# Mutating an antibody Fv against a Legionella esterase

The target, an esterase from Legionella: MNIKVPFIENSIFSTVIEVRIGDINYGNHLGHDSVVSFLHEARVRFLKKLGYSELDIEGYGILVTNLIINYLNEAFYFDKILIKIGLGEVKRTSINLIYNAMIRETDKEVANAITTITFYDFTEQKVTRVPKGFLTSVGL

The starting Fv, with heavy and light chains each numbered sequentially: VH: EVQLVESGGGLVQPGGSLRLSCAASGFTVSDKFMSWVRQAPGKGLEWVATIKSEDDKKYYLDSVKGRFTISRDSSKNTLYLQMNSLRAEDTAVYYCAPGLASPSAYWGQGTLVTVSS VL: DIQMTQSPSSLSASVGDRVTITCKASQNIYNLFAWYQQKPGKAPKTLIYLATNLHTGVPSRFSGSGSGTDFTLTISSLQPEDFATYFCLQAFKYPYTFGQGTKVEIK

Folding the sequences together gives this model.
């Protein structure tokens, strides 16, 4: 199944993550698991920029309930990875975040991805609605 | 109660400048993506500019890039649109909005800008 | 740029009629979509956000449906205050774009 992830021209957030030696796998390139960790770091930075954390968005937290990722090109030590985040579908209790990760200096796309973040009430231990304040904070 | 009051419109000659203001109450302007939307007489709605909430990144309609500047003043809870090098096609009622597709999608009353010789 | 095409451009209807207005996006916009109502000389009023949700104070005779590229606004029983122009909007990517409008007139 071919999974299409749109390119984000005007993202709601972007950040640059530098490839460290610990991110390199035995094959001498950025590991596939390291790419996922970079997407997670980008999401945390995005939430922090909005005054949130993954444990506290308007009093609720999030769980990542799905990840779809396409690995497109290799990246190496010394590369700076520009990660752009955009919005996909917004449901009652979840939001799809769209990621484009590229080598900043060459614009070569390393990966693209979609995560589904599901809002969760840790006190009541149940899924909850996307907070209205979050929608406004992301440009909706 | 959310309220938005646009002001600063008026009659101006081509090549002139105007500064529009949008005074907000019931929410904090710096916490929102804030947008300007315009409507030429007898025409439809057209998005003009948006300023992001946290990093002040600004997005513009291509036809206004380089001429219009969106900004805000958190101490006055006010959104601005500085319009320079005005053209006849900029004639419109200008609205501000804190969101367009969310529960916060409220509109002000608008302020009329007329660009005419 | 994403083009939003409304149909019809205008329609005439009577009080009590069921009215349906459609809006088609030139590419997938998920549900990042809204409907607005505008009466002559007035500011737009938000009717529907995120394709299907009624905005505060909007009567239940209004409903929105659709996702992806095809969206529909339905007024189940038209009232005198519903004669207005209706606009759709995509909020998926900049530039945000509106449909051209649908004018609903009294028959």

All structures and binding outcomes here are computational predictions, and none has been measured.

## Heavy-chain Glu54→Asp / light-chain Leu32→Met

Heavy-chain Glu54 in CDR-H2 rests against target Lys49, and light-chain Leu32 in CDR-L1 against target Leu87, Val90 and Leu140. What happens with a shorter acid and a more flexible hydrophobic side chain?

The candidate is predicted to destabilize the complex relative to the start. No reliable pose emerges, and either mutation could be responsible.

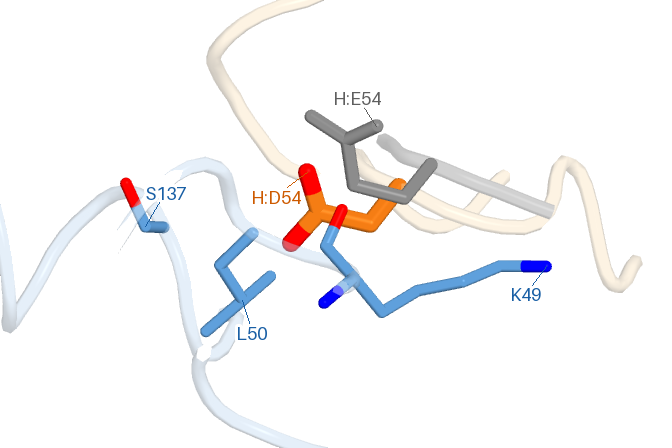
Heavy-chain Glu54→Asp overlaid on the earlier pose near target Lys49, with the old side chain gray, the new orange and the target blue. These views use one predicted model apiece and draw its polar contacts as dashes; the text goes by what most predictions agree on, which may be fewer bonds.

## Heavy-chain Glu54→Asp

How does shortening the acid beside target Lys49 fare alone?

It too is inferior to the start by the score, with an uncertain pose. Aspartate keeps the charge but is a methylene shorter, so reach may matter here.

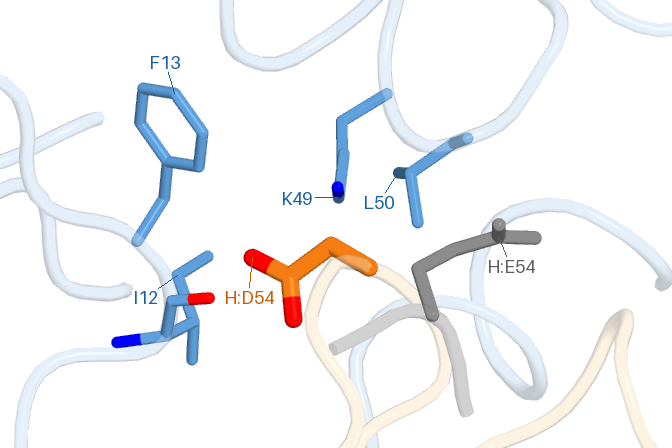
Heavy-chain Glu54→Asp with target Ile12, Phe13, Lys49 and Leu50.

## Heavy-chain Ala101→Gly / light-chain Leu32→Tyr

Heavy-chain Ala101 in CDR-H3 hydrogen-bonds to target Leu140, backbone to backbone. What if it loses its methyl while light-chain Leu32, in its hydrophobic patch, becomes aromatic?

The prediction is a less stable complex, with no dependable placement. Glycine may loosen the loop, or tyrosine may crowd the patch.

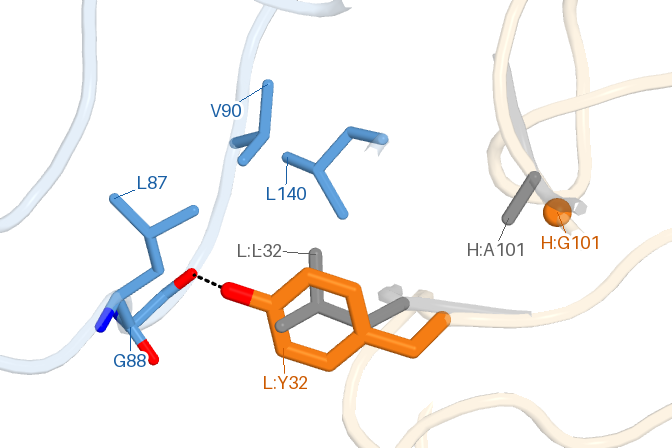
Light-chain Leu32→Tyr / heavy-chain Ala101→Gly with target Leu87, Val90 and Leu140.

## Heavy-chain Glu54→Tyr / light-chain Tyr30→Asn

Light-chain Tyr30 in CDR-L1 lies over target Gly88 and Glu89. Suppose it gives up its ring, while heavy-chain Glu54 gains one beside target Lys49?

By the score, this candidate is inferior. Its pose is unresolved, but losing either the acid or the flat packing surface could plausibly hurt.

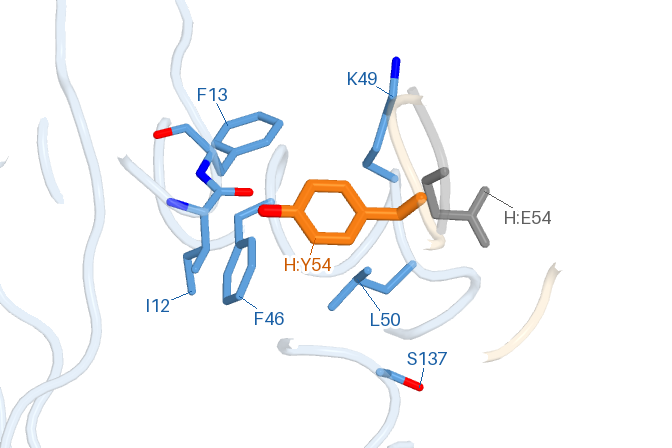
Heavy-chain Glu54→Tyr overlaid on the earlier pose near target Phe46, Lys49 and Leu50.

## Heavy-chain Phe33→His / Pro103→Lys

Heavy-chain Phe33 in CDR-H1 covers target Ser137, Val138 and Gly139, and heavy-chain Pro103 in CDR-H3 meets target Lys132. How do more polar replacements fare?

They are predicted to destabilize the complex and yield no trustworthy pose. Histidine offers less hydrophobic surface, while lysine removes proline's rigidity and may repel target Lys132. The starting Fv remains the best design so far.

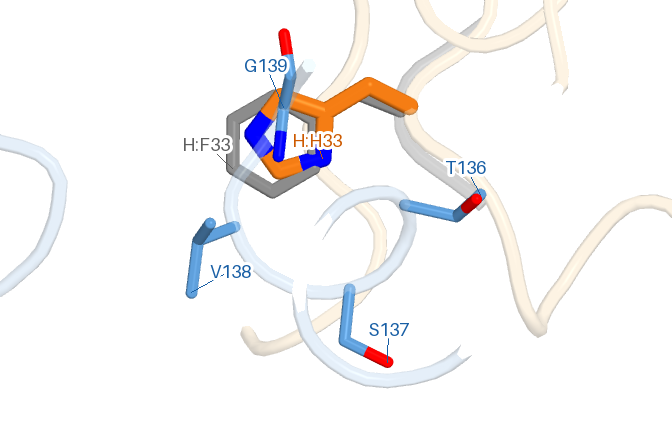
Heavy-chain Phe33→His overlaid on the earlier pose beside target Ser137, Val138 and Gly139.

## Heavy-chain Phe33→Trp

What does a larger ring do where phenylalanine touches target Ser137 through Gly139?

It is predicted to stabilize the complex and is carried forward. Heavy-chain Trp33 keeps target Val138 and Gly139 and now reaches Ile12. The indole probably helps by spanning target segments that are distant in sequence.

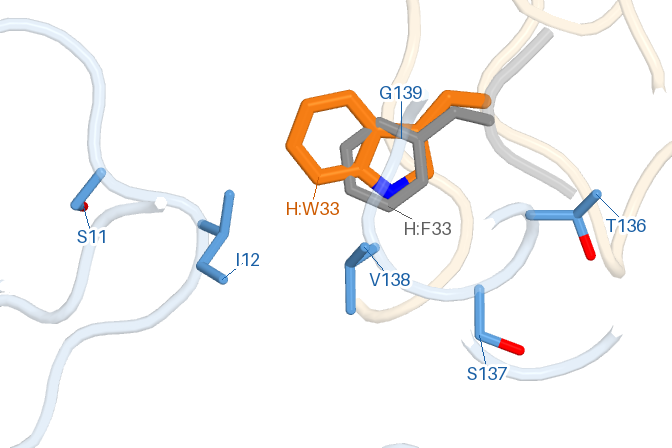
Heavy-chain Phe33→Trp with target Ile12, Ser137, Val138 and Gly139.

## Light-chain Phe92→Leu / Tyr96→Phe

In CDR-L3, light-chain Phe92 only grazes target Pro6, Leu87 and Ile98, and light-chain Tyr96 just brushes target Gly139. What follows from trimming both?

The candidate is far inferior to the Trp33 design by the score, and its placement is uncertain. Such faint contacts do not explain the loss; these residues may support the antibody's own loops.

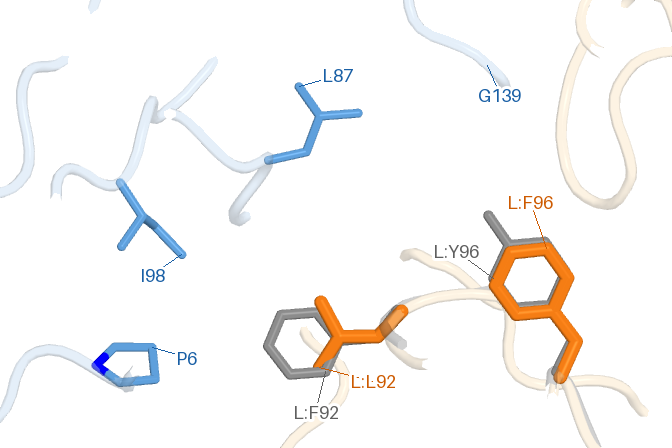
Light-chain Phe92→Leu / Tyr96→Phe overlaid on the earlier pose near target Pro6, Leu87, Ile98 and Gly139.

## Heavy-chain Leu100→Tyr / Ser102→Met

Both CDR-H3 residues hydrogen-bond through their backbones to target Leu140. Heavy-chain Ser102 also packs there and offers its hydroxyl to that leucine's backbone. What if both grow?

The pair is predicted to destabilize the complex greatly, leaving no credible pose. Methionine cannot replace the hydroxyl, and either side chain might crowd the end of the target chain.

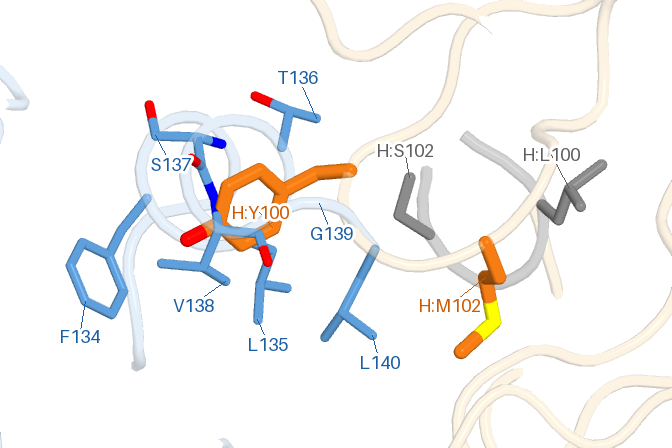
Heavy-chain Leu100→Tyr / Ser102→Met overlaid on the earlier pose near target Gly139 and Leu140.

## Heavy-chain Lys52→Arg / Tyr59→Phe

In the best design so far, heavy-chain Lys52 hydrogen-bonds to the backbone of target Ile12, while heavy-chain Tyr59 lightly touches target Asn10 and Ser11. How do these conservative CDR-H2 mutations compare?

The candidate is superior by the score, and both are kept. Heavy-chain Arg52 bonds to the backbone at target Ser11 as well as Ile12, while heavy-chain Phe59 only skims target Ser11. Arginine's broad hydrogen-bonding group may suit this stretch of backbone, although neither mutation is tested alone.

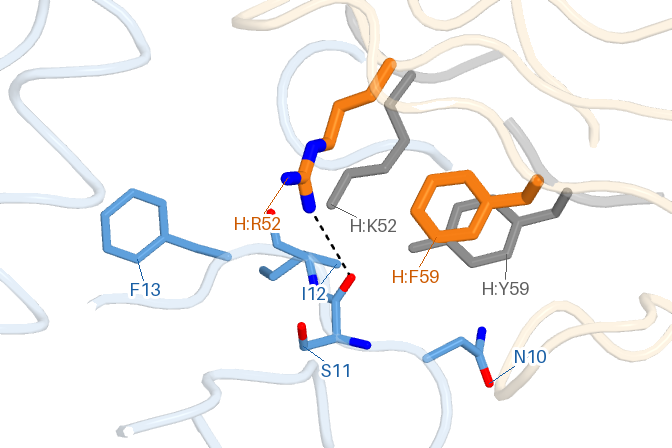
Heavy-chain Lys52→Arg / Tyr59→Phe with target Asn10, Ser11 and Ile12.

## Heavy-chain Asp55→Glu

Heavy-chain Asp55 in CDR-H2 now lies against target Lys49. What does a longer acid do?

In this background, it is predicted to destabilize the complex sharply and is dropped. No reliable pose results, and the old contact does not explain why, since the charge is preserved.

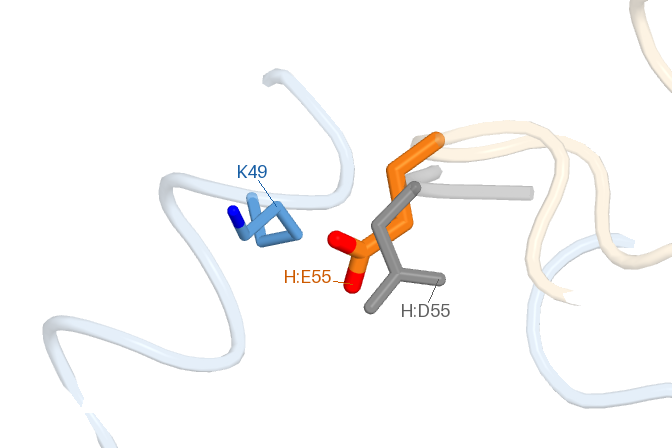
Heavy-chain Asp55→Glu beside target Lys49.

## Heavy-chain Trp33→Tyr / Ser104→Tyr

Heavy-chain Trp33 contacts target Ile12, Val138 and Gly139, and here also hydrogen-bonds to the backbone of target Ser137. Heavy-chain Ser104 in CDR-H3 touches target Thr136. How does tyrosine serve at both sites?

The score puts this candidate far below the best design so far, with its pose unsettled. Tyrosine may fail to reproduce the indole's span and hydrogen bond, or be too bulky in the serine's place.

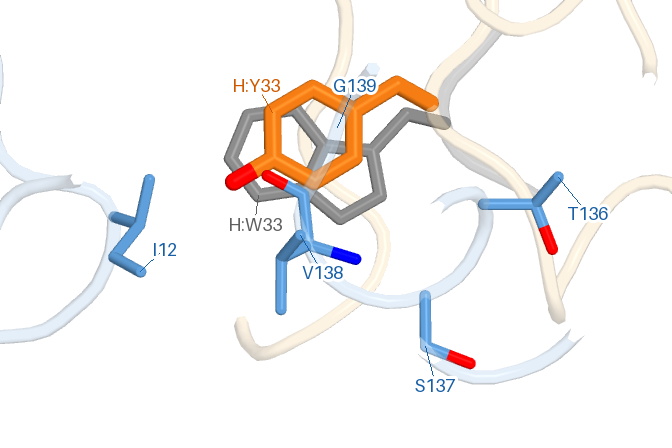
Heavy-chain Trp33→Tyr overlaid on the earlier pose near target Ile12, Ser137, Val138 and Gly139.

## Heavy-chain Ser102→Ile

This serine both packs and hydrogen-bonds at target Leu140. What if it alone becomes hydrophobic?

A large destabilization is predicted, with no dependable placement. Like methionine earlier, isoleucine adds bulk and removes the hydroxyl, which suggests that the site favors something small and polar.

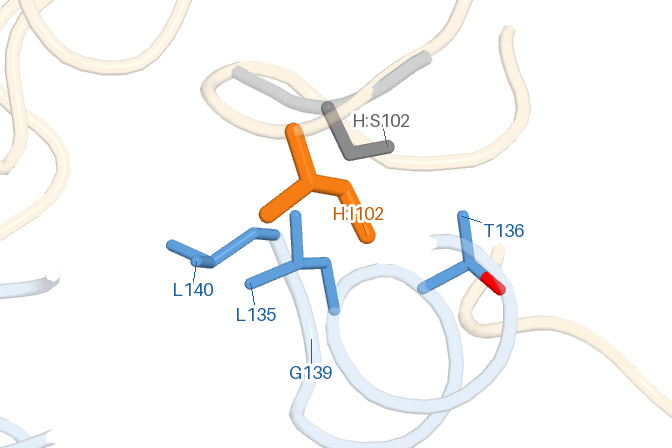
Heavy-chain Ser102→Ile overlaid on the earlier pose near target Leu135, Thr136 and Leu140.

## Heavy-chain Ser104→Gly / light-chain Phe92→Ile

Heavy-chain Ser104 sits against target Thr136, and light-chain Phe92 now against target Pro6. What comes of making both smaller?

This candidate is far inferior by the score and cannot be placed with confidence. Glycine may make CDR-H3 too flexible, or isoleucine may fill the ring's space poorly.

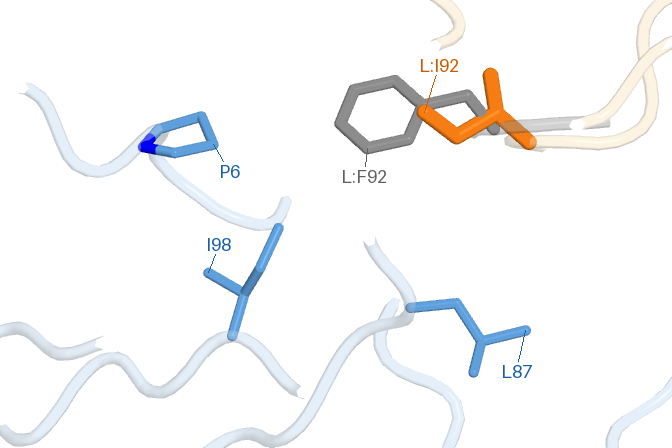
Light-chain Phe92→Ile with target Pro6, Leu87 and Ile98.

## Heavy-chain Leu100→Lys / light-chain Tyr30→Phe

Heavy-chain Leu100 engages target Leu140 through its backbone, while light-chain Tyr30 covers target Pro6, Gly88, Glu89 and Ile98. What is the effect of adding a charge to one and taking the hydroxyl from the other?

The complex is predicted to be much less stable, and the pose is unresolved. The old contacts offer no clear explanation, since lysine keeps the backbone and phenylalanine keeps the ring.

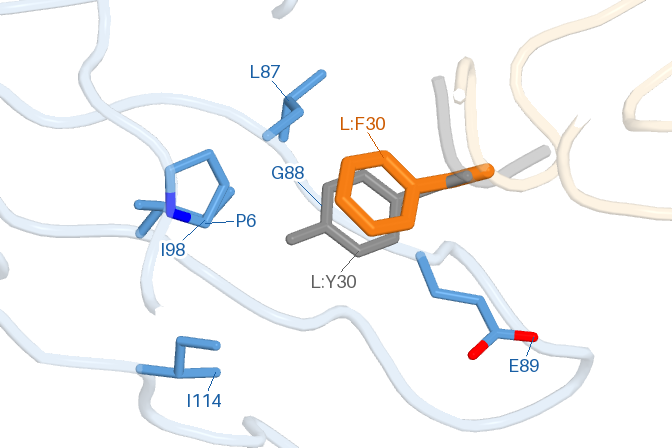
Light-chain Tyr30→Phe with target Pro6, Gly88, Glu89 and Ile98.

## Heavy-chain Lys32→His / Asp55→Glu

Heavy-chain Lys32 in CDR-H1 hydrogen-bonds to target Thr136, and heavy-chain Asp55 rests on target Lys49. How does the longer acid fare when paired with histidine?

The candidate is predicted to stabilize the complex greatly and becomes the best design so far. Heavy-chain His32 packs against target Thr136, and heavy-chain Glu55 forms a salt bridge with target Lys49.

Contacts shift elsewhere too. Heavy-chain Phe59 settles against target Asn10, and light-chain Leu50 reaches target Leu140. Heavy-chain Arg52 loses its bond to target Ile12, and heavy-chain Leu100 and Ala101 lose their backbone bonds to target Leu140.

Glu55 alone was far inferior in the same background, so His32 makes the difference, perhaps by permitting a pose in which the salt bridge can form. Whether His32 would help without Glu55 is untested.

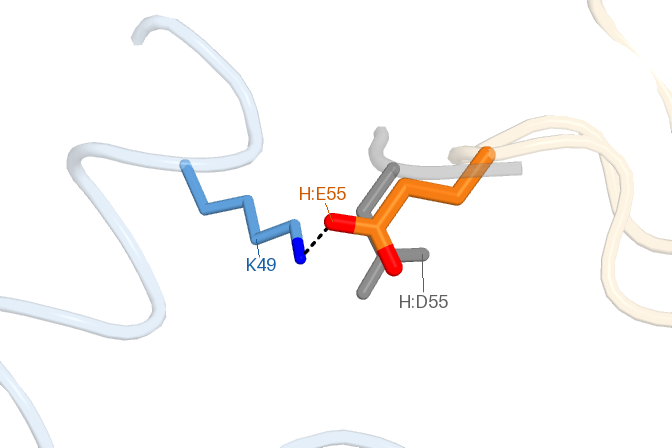
Heavy-chain Asp55→Glu beside target Lys49.

## Heavy-chain Glu55→Tyr / Leu100→Phe

Heavy-chain Glu55 pairs with target Lys49, while heavy-chain Leu100 now only brushes target Gly139 and Leu140. What do aromatic rings bring to these positions?

The result is inferior by the score. Heavy-chain Tyr55 still touches target Lys49, but the salt bridge is gone. Heavy-chain Phe100 and Ala101 restore the backbone bonds to target Leu140, while light-chain Leu50 loses contact with it. The restored bonds apparently do not offset the losses.

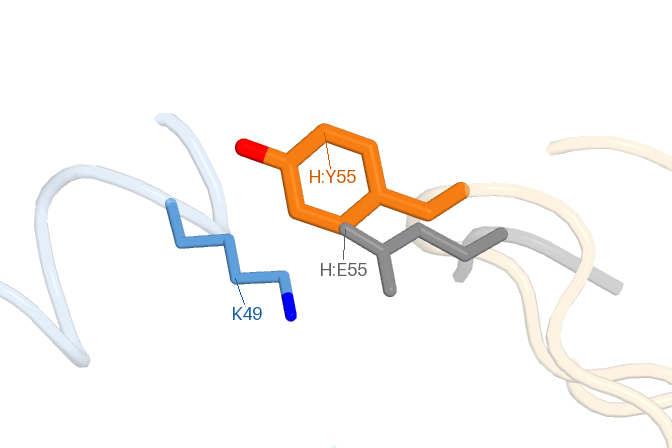
Heavy-chain Glu55→Tyr beside target Lys49.

## Light-chain Leu50→Tyr / Phe92→Asp

Light-chain Leu50 in CDR-L2 nestles against target Val90 and Leu140, and light-chain Phe92 grazes target Pro6, Leu87 and Ile98. What happens with a ring at the first site and an acid at the second?

They are predicted to destabilize the complex severely, and no credible pose emerges. Tyrosine may overfill its space, or aspartate may be ill suited to nonpolar neighbors.

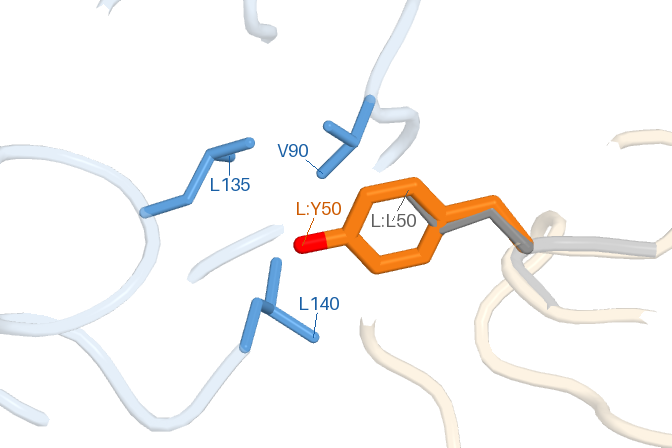
Light-chain Leu50→Tyr overlaid on the earlier pose near target Val90, Leu135 and Leu140.

## The resulting design

The best design overall carries heavy-chain Lys32→His / Phe33→Trp / Lys52→Arg / Asp55→Glu / Tyr59→Phe, with the light chain unchanged. It is far superior to the start by the score, and its interface is predicted with confidence.

Its sequence: VH: EVQLVESGGGLVQPGGSLRLSCAASGFTVSDHWMSWVRQAPGKGLEWVATIRSEEDKKFYLDSVKGRFTISRDSSKNTLYLQMNSLRAEDTAVYYCAPGLASPSAYWGQGTLVTVSS VL: DIQMTQSPSSLSASVGDRVTITCKASQNIYNLFAWYQQKPGKAPKTLIYLATNLHTGVPSRFSGSGSGTDFTLTISSLQPEDFATYFCLQAFKYPYTFGQGTKVEIK

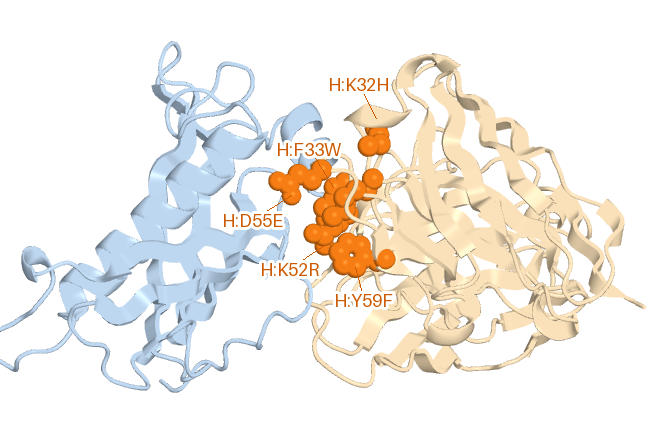
The whole final complex, with the target pale blue, the binder pale orange and side chains that differ from the start as orange spheres.

## What this target wants from a binder

The predictions favor a large aromatic at heavy-chain position 33, where tryptophan spans target Ile12, Val138 and Gly139 and bonds to the Ser137 backbone. They favor heavy-chain Glu55 opposite target Lys49 when heavy-chain His32 lies against target Thr136. Heavy-chain Arg52 and Phe59, favored as a pair, supply a hydrogen-bond donor for the backbone of target Ser11 and a ring for Asn10.

Around target Leu87, Val90 and Leu140, the favored design keeps the aliphatic light-chain Leu32 and Leu50 and the small heavy-chain Ser102. Light-chain Tyr30 covers target Pro6, Gly88, Glu89 and Ile98, and light-chain Tyr94 meets target Asn10. Polar light-chain residues complete the interface, with Asn31 bonding to the backbone of target Val90 and framework Ser67 to target Glu89.

The predictions argue against a bulky hydrophobic replacement for heavy-chain Ser102, shortening heavy-chain Glu54, and introducing heavy-chain Glu55 without His32. Every candidate that replaces light-chain Tyr30, Leu32 or Phe92, or heavy-chain Leu100 or Ser104, is also inferior by the score, but those cautions are less certain because each mutation comes with another.